# Swapping side chains on a minibinder against a flavobacterial DUF1349 protein

The target is a DUF1349 domain-containing protein from Flavobacteriia.

Target sequence: MLAFILFTFKCYSQSGVVVPRGTIGSFDVPNGTYLKDVDNEYLPYVGTWKAIKDNKEFTFVFQVFYEHLHTYPNGDYYYQDELKAKYEVKDITTGIVLFTTMSAVNYDDFLISALSTPYEGGRLDFYFCDIAHCYNTMTFSLIRIPGSTIQLKYGIFSFGDWWSPEDCPAYPERTDVPVPIPRTWVIYNKQ

Starting minibinder: MDFILREIDKKLFDGEELTKEEIDKYIKRAEKVMEKSSSSHGPNNAEIMAVFNMYFQLKRMSKQ

Here is the predicted structure of the unmutated complex.
Amino acid sequence: MLAFILFTFKCYSQSGVVVPRGTIGSFDVPNGTYLKDVDNEYLPYVGTWKAIKDNKEFTFVFQVFYEHLHTYPNGDYYYQDELKAKYEVKDITTGIVLFTTMSAVNYDDFLISALSTPYEGGRLDFYFCDIAHCYNTMTFSLIRIPGSTIQLKYGIFSFGDWWSPEDCPAYPERTDVPVPIPRTWVIYNKQ
Amino acid sequence: MDFILREIDKKLFDGEELTKEEIDKYIKRAEKVMEKSSSSHGPNNAEIMAVFNMYFQLKRMSKQ
């Protein structure tokens, strides 16, 4: 006689209803909704990108995390495609790496995230919480250049309202906190 | 919810004036999103952190 043991799982359904990301918010979607990049709108931003400014080389490495599970504390959940980046800053004169997250492998280690999908015209907005530097929060944009697949315009830099001075005894003022991304308009070149 | 945030962000970028009723409505929506979500800050919560930043901006506007 075979006995079947039924396990009750906290079951997140496989992705169910597919909805284009950027057309609705994630707050009220039915459980199992997949907010998908259906038109491959992230593809132009994927890869390794470098900019040079003020004797520093700034690097982004962008990749897409497909169908990533998000859960709320109450057990609600959805799946989402996400464009995220790791970064590096190198002093060009000395060759010293000043700041890096290039060891990032897992979803949680990528500190730069696209907020949604691009606007018409190819502007994509990003959020960055720099946990290594006082949880300093920043936003910026990458804007496609018409006719180019190898250059992106970086700009619209802004600080967020949140940073954690209590976690940051080395930098007593926010103005002392390192900013490991450009604060001005620059061009990023695909590698 | 990111759709609503994109709408507000666009209006503010364009210099459009929000009514008091709109500000109060968006504050309440932001509060609901933050309550449902983890209170923890971090890169995994980029959308929630964007809501948090918008909430502070709306609160400053409501005091004027």
């Amino acid at each position: 006689m075979l006995a079947f043991i039924l396990f009750t799982f906290k079951c997140y359904s496989q992705s169910g209803v597919v909805v284009p990301r950027g057309t609705i918010g994630s707050f009220d979607v039915p459980n199992g909704t997949y907010l998908k990049d259906v038109d491959n709108e992230y593809l132009p931003y994927v890869g390794t990108w470098k900019a040079i400014k003020d004797n520093k080389e700034f690097t982004f490495v962008f990749q897409v995390f497909y169908e990533h599970l998000h859960t709320y504390p109450n057990g609600d959940y959805y799946y989402q495609d996400e464009l995220k980046a790791k970064y590096e800053v190198k002093d060009i004169t000395t060759g010293i790496v000043l700041f890096t997250t290039m060891s990032a492998v897992n979803y949680d280690d990528f500190l730069i995230s696209a907020l949604s999908t691009p606007y018409e015209g190819g502007r994509l907005d990003f959020y960055f919480c720099d946990i290594a530097h006082c949880y300093n929060t920043m936003t910026f944009s990458l804007i496609r250049i018409p006719g180019s697949t190898i250059q992106l315009k970086y700009g619209i830099f802004s600080f967020g309202d949140w940073w954690s001075p209590e976690d940051c005894p080395a930098y007593p003022e926010r103005t002392d906190v390192p900013v490991p991304i450009p604060r001005t308009w620059v061009i990023y070149n695909k590698q | 919810m990111d759709f609503i945030l994109r709408e507000i962000d666009k209006k503010l970028f364009d210099g459009e004036e929000l009514t008091k009723e709109e500000i109060d409505k968006y504050i309440k929506r932001a509060e609901k999103v933050m309550e449902k979500s983890s209170s923890s800050h971090g890169p995994n919560n980029a959308e929630i952190m964007a809501v948090f930043n918008m909430y502070f901006q709306l609160k400053r506007m409501s005091k004027q």

Nothing was tested at the bench; all structures and effects on binding are model predictions.

## 1. D2H and N44D

Binder D2 grazed target I24–S26, L115 and S116, while binder N44 hydrogen-bonded to target D108. With both swaps, the predicted interaction was strongly disfavoured relative to the parent, the best design so far. No reliable pose emerged. An aspartate beside D108 may have been repelled, although D2H could also have contributed.

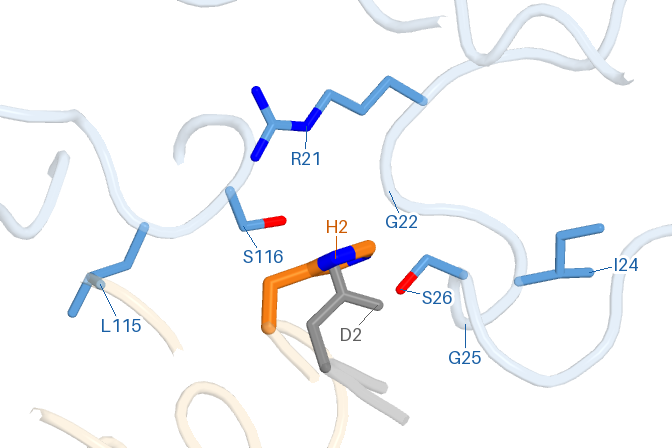
D2H near target I24–S26, L115 and S116, with the old side chain gray, the new one orange and target residues blue. Each close-up shows one of several predicted models, with close polar atoms joined by dashes; the text counts only contacts that most of the models share.

## 2. K32F, S38I and P43W

Binder K32 brushed target F27, S38 brushed target P73, and P43 rested on target L111 and I131. Predicted affinity fell sharply, and the variant could not be placed with confidence. All three swaps added hydrophobic bulk, and tryptophan may have overfilled the proline's site.

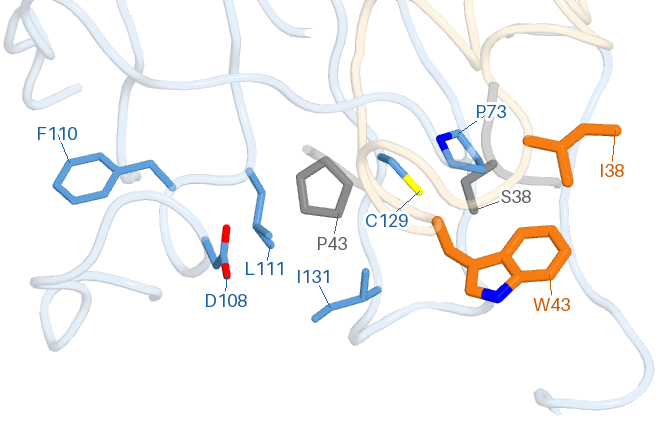
P43W and S38I, overlaid on the parent's pose, near target P73, L111 and I131.

## 3. V33S, A46L and E47F

Binder V33 lay against target F27, A46 against target Y127, and E47 hydrogen-bonded to target S26. Versus the parent, this variant was predicted to be much the weaker binder. Its position on the target was uncertain. Lost packing at 33, crowding at 46 and a missing hydrogen bond at 47 were all plausible causes.

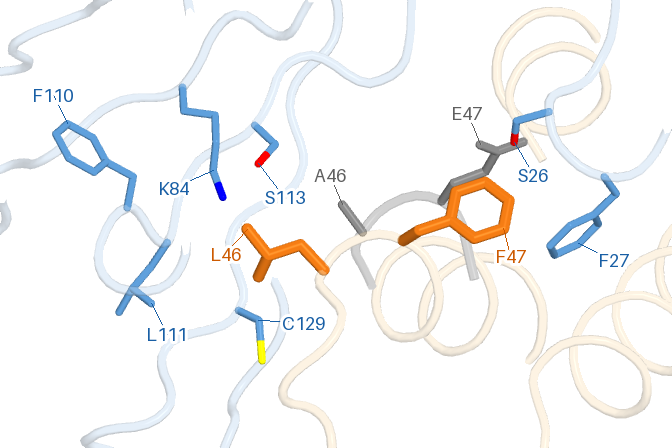
A46L and E47F near target S26, F27, L111 and S113.

## 4. E47Y

Here only binder E47, the partner of target S26, changed. Incorporating tyrosine was predicted to reduce affinity, and left no trustworthy pose. Tyrosine can still hydrogen-bond, so the site probably preferred glutamate's charge or slimmer shape.

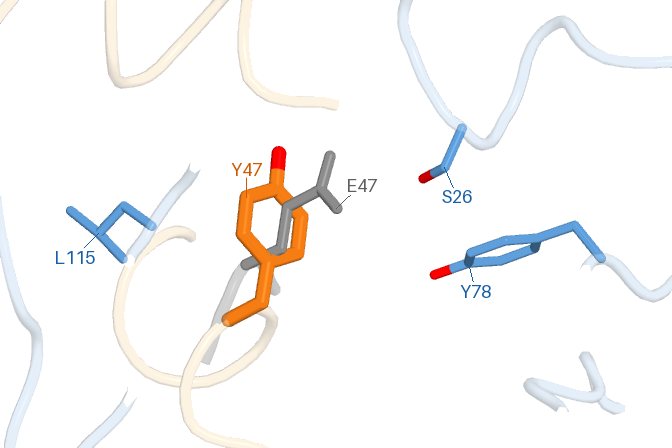
E47Y near target S26, Y78 and L115.

## 5. R6F, H41N and N44K

Binder R6 hydrogen-bonded to target S116 and the T117 backbone and leaned on Y119. Binder H41 and N44 bonded to target W162 and D108, respectively. Following these swaps, the target was predicted to be bound less well, with no dependable pose. Phenylalanine cannot replace arginine's side-chain hydrogen bonds, but the three effects could not be separated.

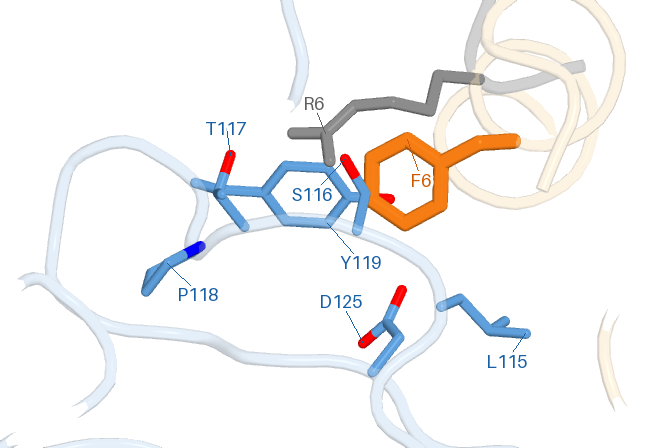
R6F beside target S116, T117 and Y119.

## 6. S38D and N44H

Binder S38 barely reached target P73, and N44 bonded to target D108. The variant brought no predicted gain or loss, so the parent stayed. D38 settled against P73, while H44 packed on D108 and bonded to its backbone. Histidine apparently did much the same job as asparagine.

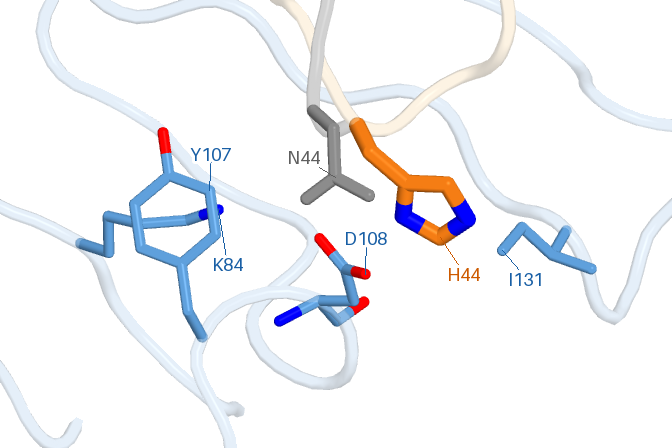
N44H near target K84, Y107, D108 and I131.

## 7. S37F and N44Y

Binder S37 sat against target Y72, and N44 against target D108. With aromatics at both positions, the computed interaction was disfavoured. The model found no convincing arrangement, perhaps because one or both rings were too large for their sites.

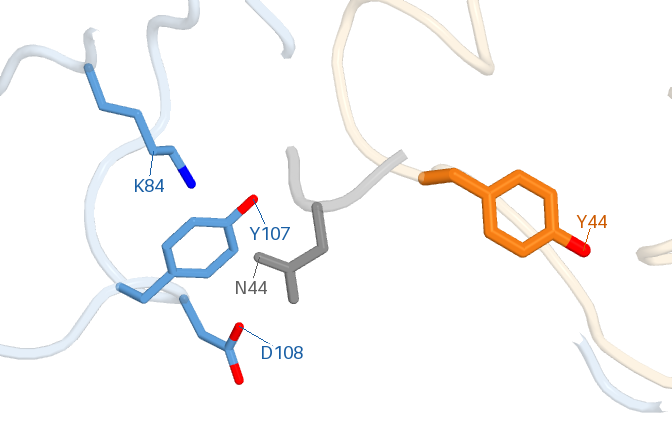
N44Y, overlaid on the parent's pose, near target K84, Y107 and D108.

## 8. K10R, S37A and M49G

Binder K10 had no persistent contact, S37 touched target Y72, and M49 packed on target Y127 and W162. Predicted affinity went up, and this variant became the parent. R10 now lay on target Y119, and binder K32 on target F27, while A37 and G49 only skimmed the surface. Arginine's flat guanidinium suits an aromatic ring, and trimming the other two may have eased the fit, but no swap was tested alone.

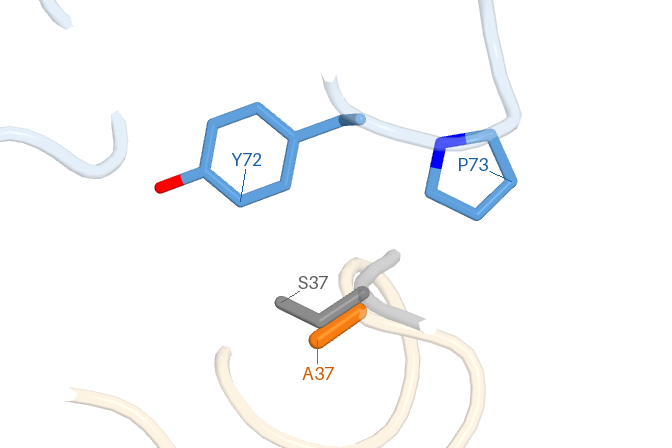
S37A beside target Y72 and P73.

## 9. N44K

In the new parent, binder N44 packed against target D108. The lysine variant was predicted to be the stronger binder and was carried forward. K44 lay along target I131 and Y135, and neighbouring binder P43 left I131 for target W162, adding a backbone hydrogen bond to target Y127. No salt bridge to D108 appeared, so lysine's long aliphatic stem may have mattered as much as its charge. This also pointed to R6F or H41N as the trouble in variant 5, although that parent differed.

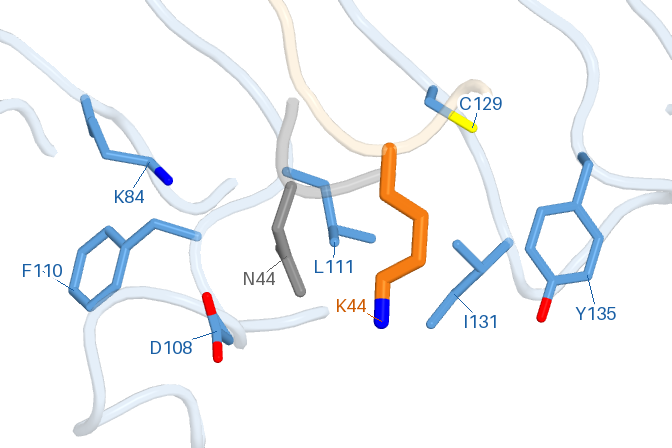
N44K near target D108, I131 and Y135.

## 10. F13M and S38G

Binder F13 packed on target R123 and I156, and S38 grazed target P73. Incorporating both swaps boosted predicted affinity, giving the next parent. M13 contacted target D125 and I156, binder D14 gained a salt bridge to target R123, and G38 still only grazed P73. Replacing the rigid ring with a flexible chain may have freed R123 to pair, though the glycine could share the credit.

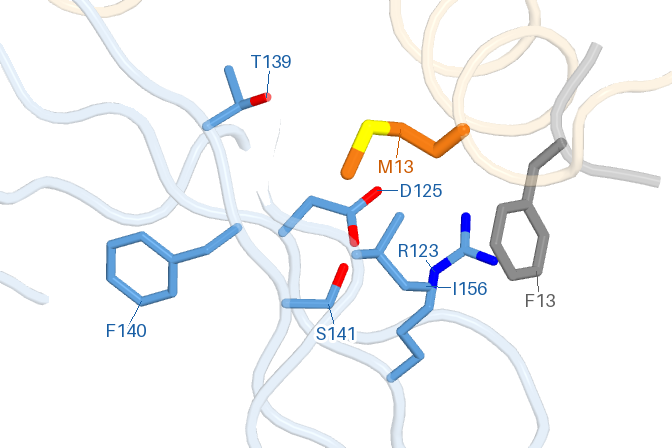
F13M among target R123, D125, F140 and I156.

## 11. R6F, K44E and E47K

Binder R6 now made hydrogen bonds along target S116–Y119, and K44 rested on target I131 and Y135. Binder E47 paired with target R21 and bonded to S26, Y78 and Q80. Following the swaps, the target was predicted to be bound far worse, and no credible pose remained. Lysine at 47 would face a like charge in R21, and phenylalanine would dismantle much of the R6 network; the charge reversal at 44 may have added to the damage.

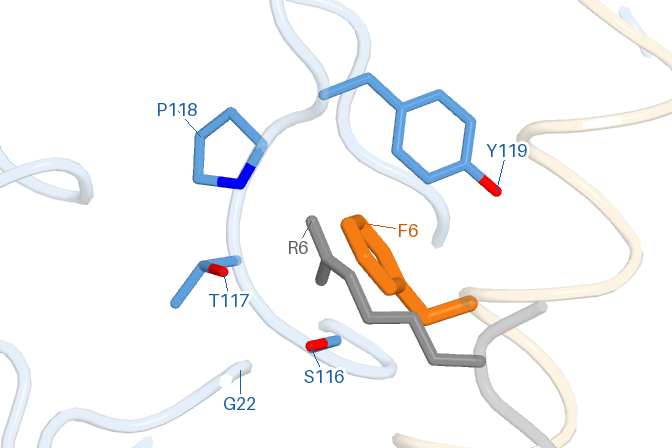
R6F beside target S116–Y119.

## 12. D2Q and V33A

Binder D2 and V33 both packed against target F27. This variant was dropped as a weaker predicted binder. A33 still reached F27, but Q2 only brushed target G25. Binder M1 lost target L115, and binder R6 lost some contact with target S116 and Y119, suggesting that the N-terminal end had loosened.

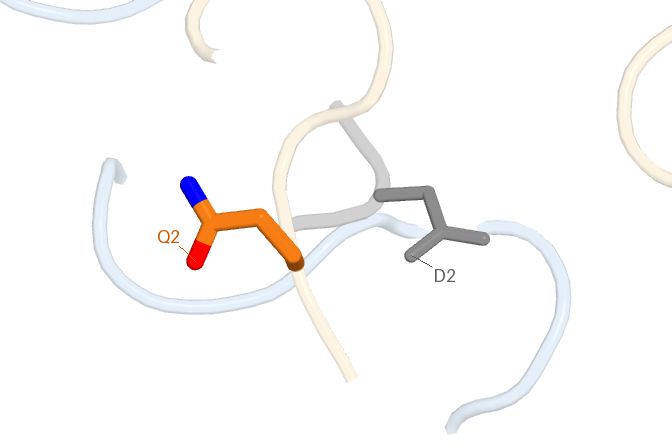
D2Q, with the old binder overlaid on the new pose and no target residue near enough to draw.

## 13. N53L

Binder N53 touched target G160 and hydrogen-bonded to the D161 backbone. With leucine there, the modelled interaction was disfavoured. L53 packed on target Y127, T137 and W162, but the hydrogen bond was gone, as were contacts from binder R6, P43 and K44. Hydrophobic packing apparently could not make up for a polar anchor.

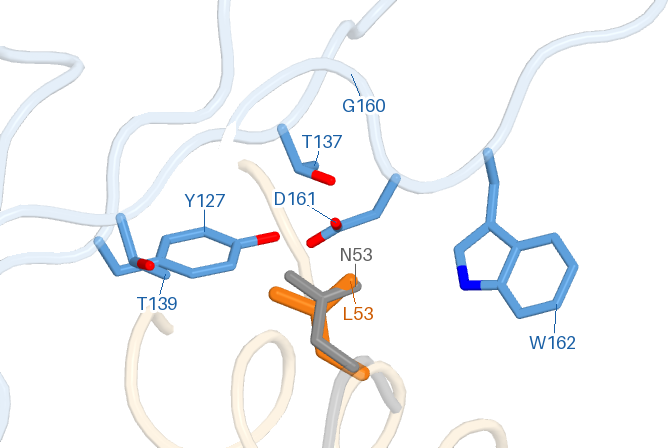
N53L among target Y127, T137, D161 and W162.

## 14. F3K, I8A and A46P

Binder F3 lay on target T23 and I24, I8 had no lasting contact, and A46 touched target Y127. Predicted affinity rose, and all three swaps were retained. K3 bonded to the T23 backbone, P46 packed on both Y127 and target S113, and A8 stayed out of contact. Binder P43 shifted its backbone hydrogen bond from Y127 to target K84. Proline may have steadied the start of the third helix, but its share of the gain was unresolved.

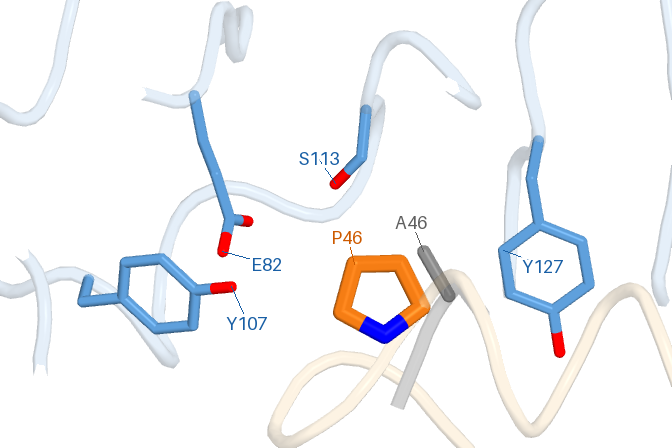
A46P near target S113 and Y127.

## 15. S39E

Binder S39 sat in a loop without a regular target partner. Versus the parent, the glutamate variant was predicted to be an equally good binder, and was not adopted. E39 found no partner either, which probably explained the indifference.

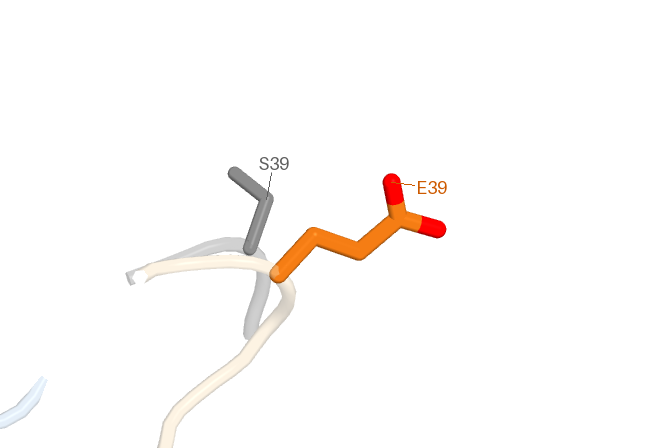
S39E, with no target residue near enough to draw.

## 16. D2N and R60K

Binder D2 skimmed target G25–F27, and R60 bonded to the backbone of target D161. Incorporating the pair reduced predicted affinity. N2 gained a hydrogen bond to target D28 and K60 formed a salt bridge with D161, while binder R29 lost its packing on target F27. That loss may have mattered, but the contacts did not clearly explain the result.

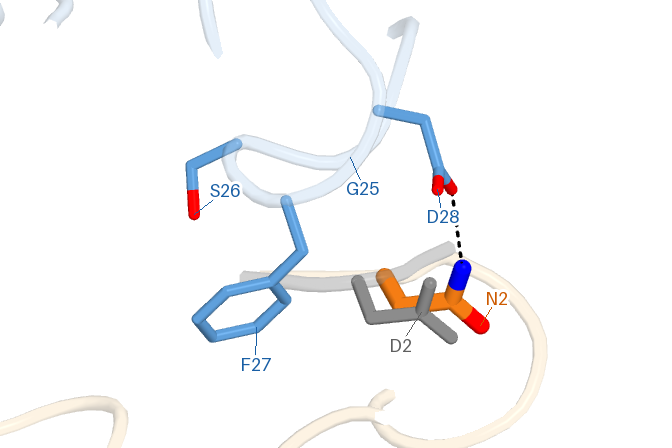
D2N near target G25–D28.

## 17. V33Y and K36F

Binder V33 and K36 both lay on target F27; K36 also bonded to its backbone, packed on target Y72 and formed a salt bridge with target D76. Following the swaps, the target was predicted to be bound about as well, and the parent was kept. Y33 and F36 both packed on F27, and F36 on Y72. Aromatic contact may have offset lysine's lost polar bonds.

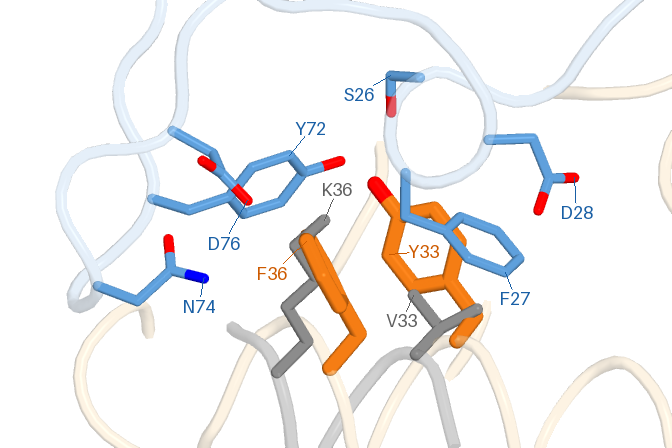
K36F and V33Y near target F27, Y72 and D76.

## 18. P46G and N53H

Binder P46 packed on target S113 and Y127, while N53 now hydrogen-bonded to target T137 and W162. This variant was a keeper, with stronger predicted binding. H53 bonded to target T137 and S158 and packed along T137–T139 and F159. G46 made only light contact, but binder N45 gained bonds to target H70 and Y78. Unlike leucine, histidine offered both packing and hydrogen bonds, although glycine may also have helped by letting its neighbours resettle.

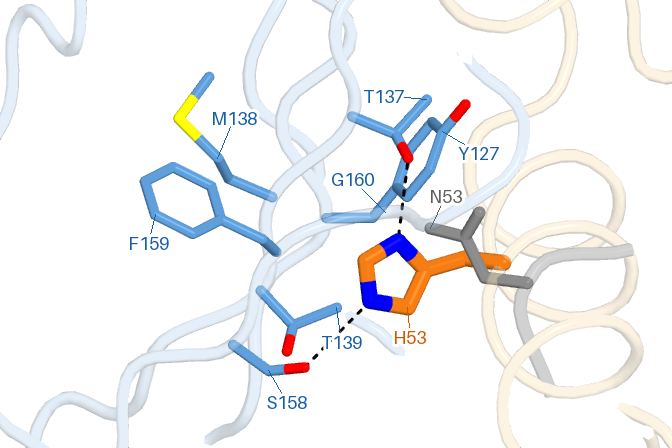
N53H among target T137–T139, S158 and F159.

## What the target appears to want

Variant 18 was the best overall, with a confidently modelled interface and much stronger predicted binding than the start.

Final minibinder: MDKILREADRKLMDGEELTKEEIDKYIKRAEKVMEKAGSSHGPKNGEIGAVFHMYFQLKRMSKQ

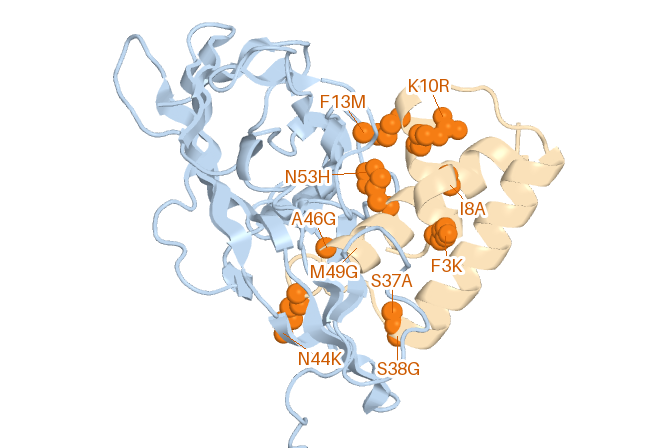
The final complex, with the target pale blue, the binder pale orange and side chains changed from the start as orange spheres.

The predictions favour arginines at binder positions 6 and 10 against target S116–Y119, with flexible M13 on target I156 and acidic D14 facing target R123. Target F27 takes packing from binder 29, 33 and 36, the last two tolerating aromatics. In the binder's loop, the models favour P43 on target L111 and I131, lysine at 44, and N45 bonding to target H70 and Y78.

On the third helix, they favour glutamate at 47 opposite target R21, a hydrogen-bonding residue such as histidine at 53 by target T137, and F56 and R60 against target W162 and D161. Small residues accompanied predicted gains at binder 37, 38, 46 and 49, always alongside other swaps.

The clearest things to avoid are tyrosine at binder 47 and leucine at 53, each predicted to weaken binding on its own. Phenylalanine at 6, acids at 44, lysine at 47 and bulky residues at 37, 43 or 46 also look unfavourable, though they were only tried in combination.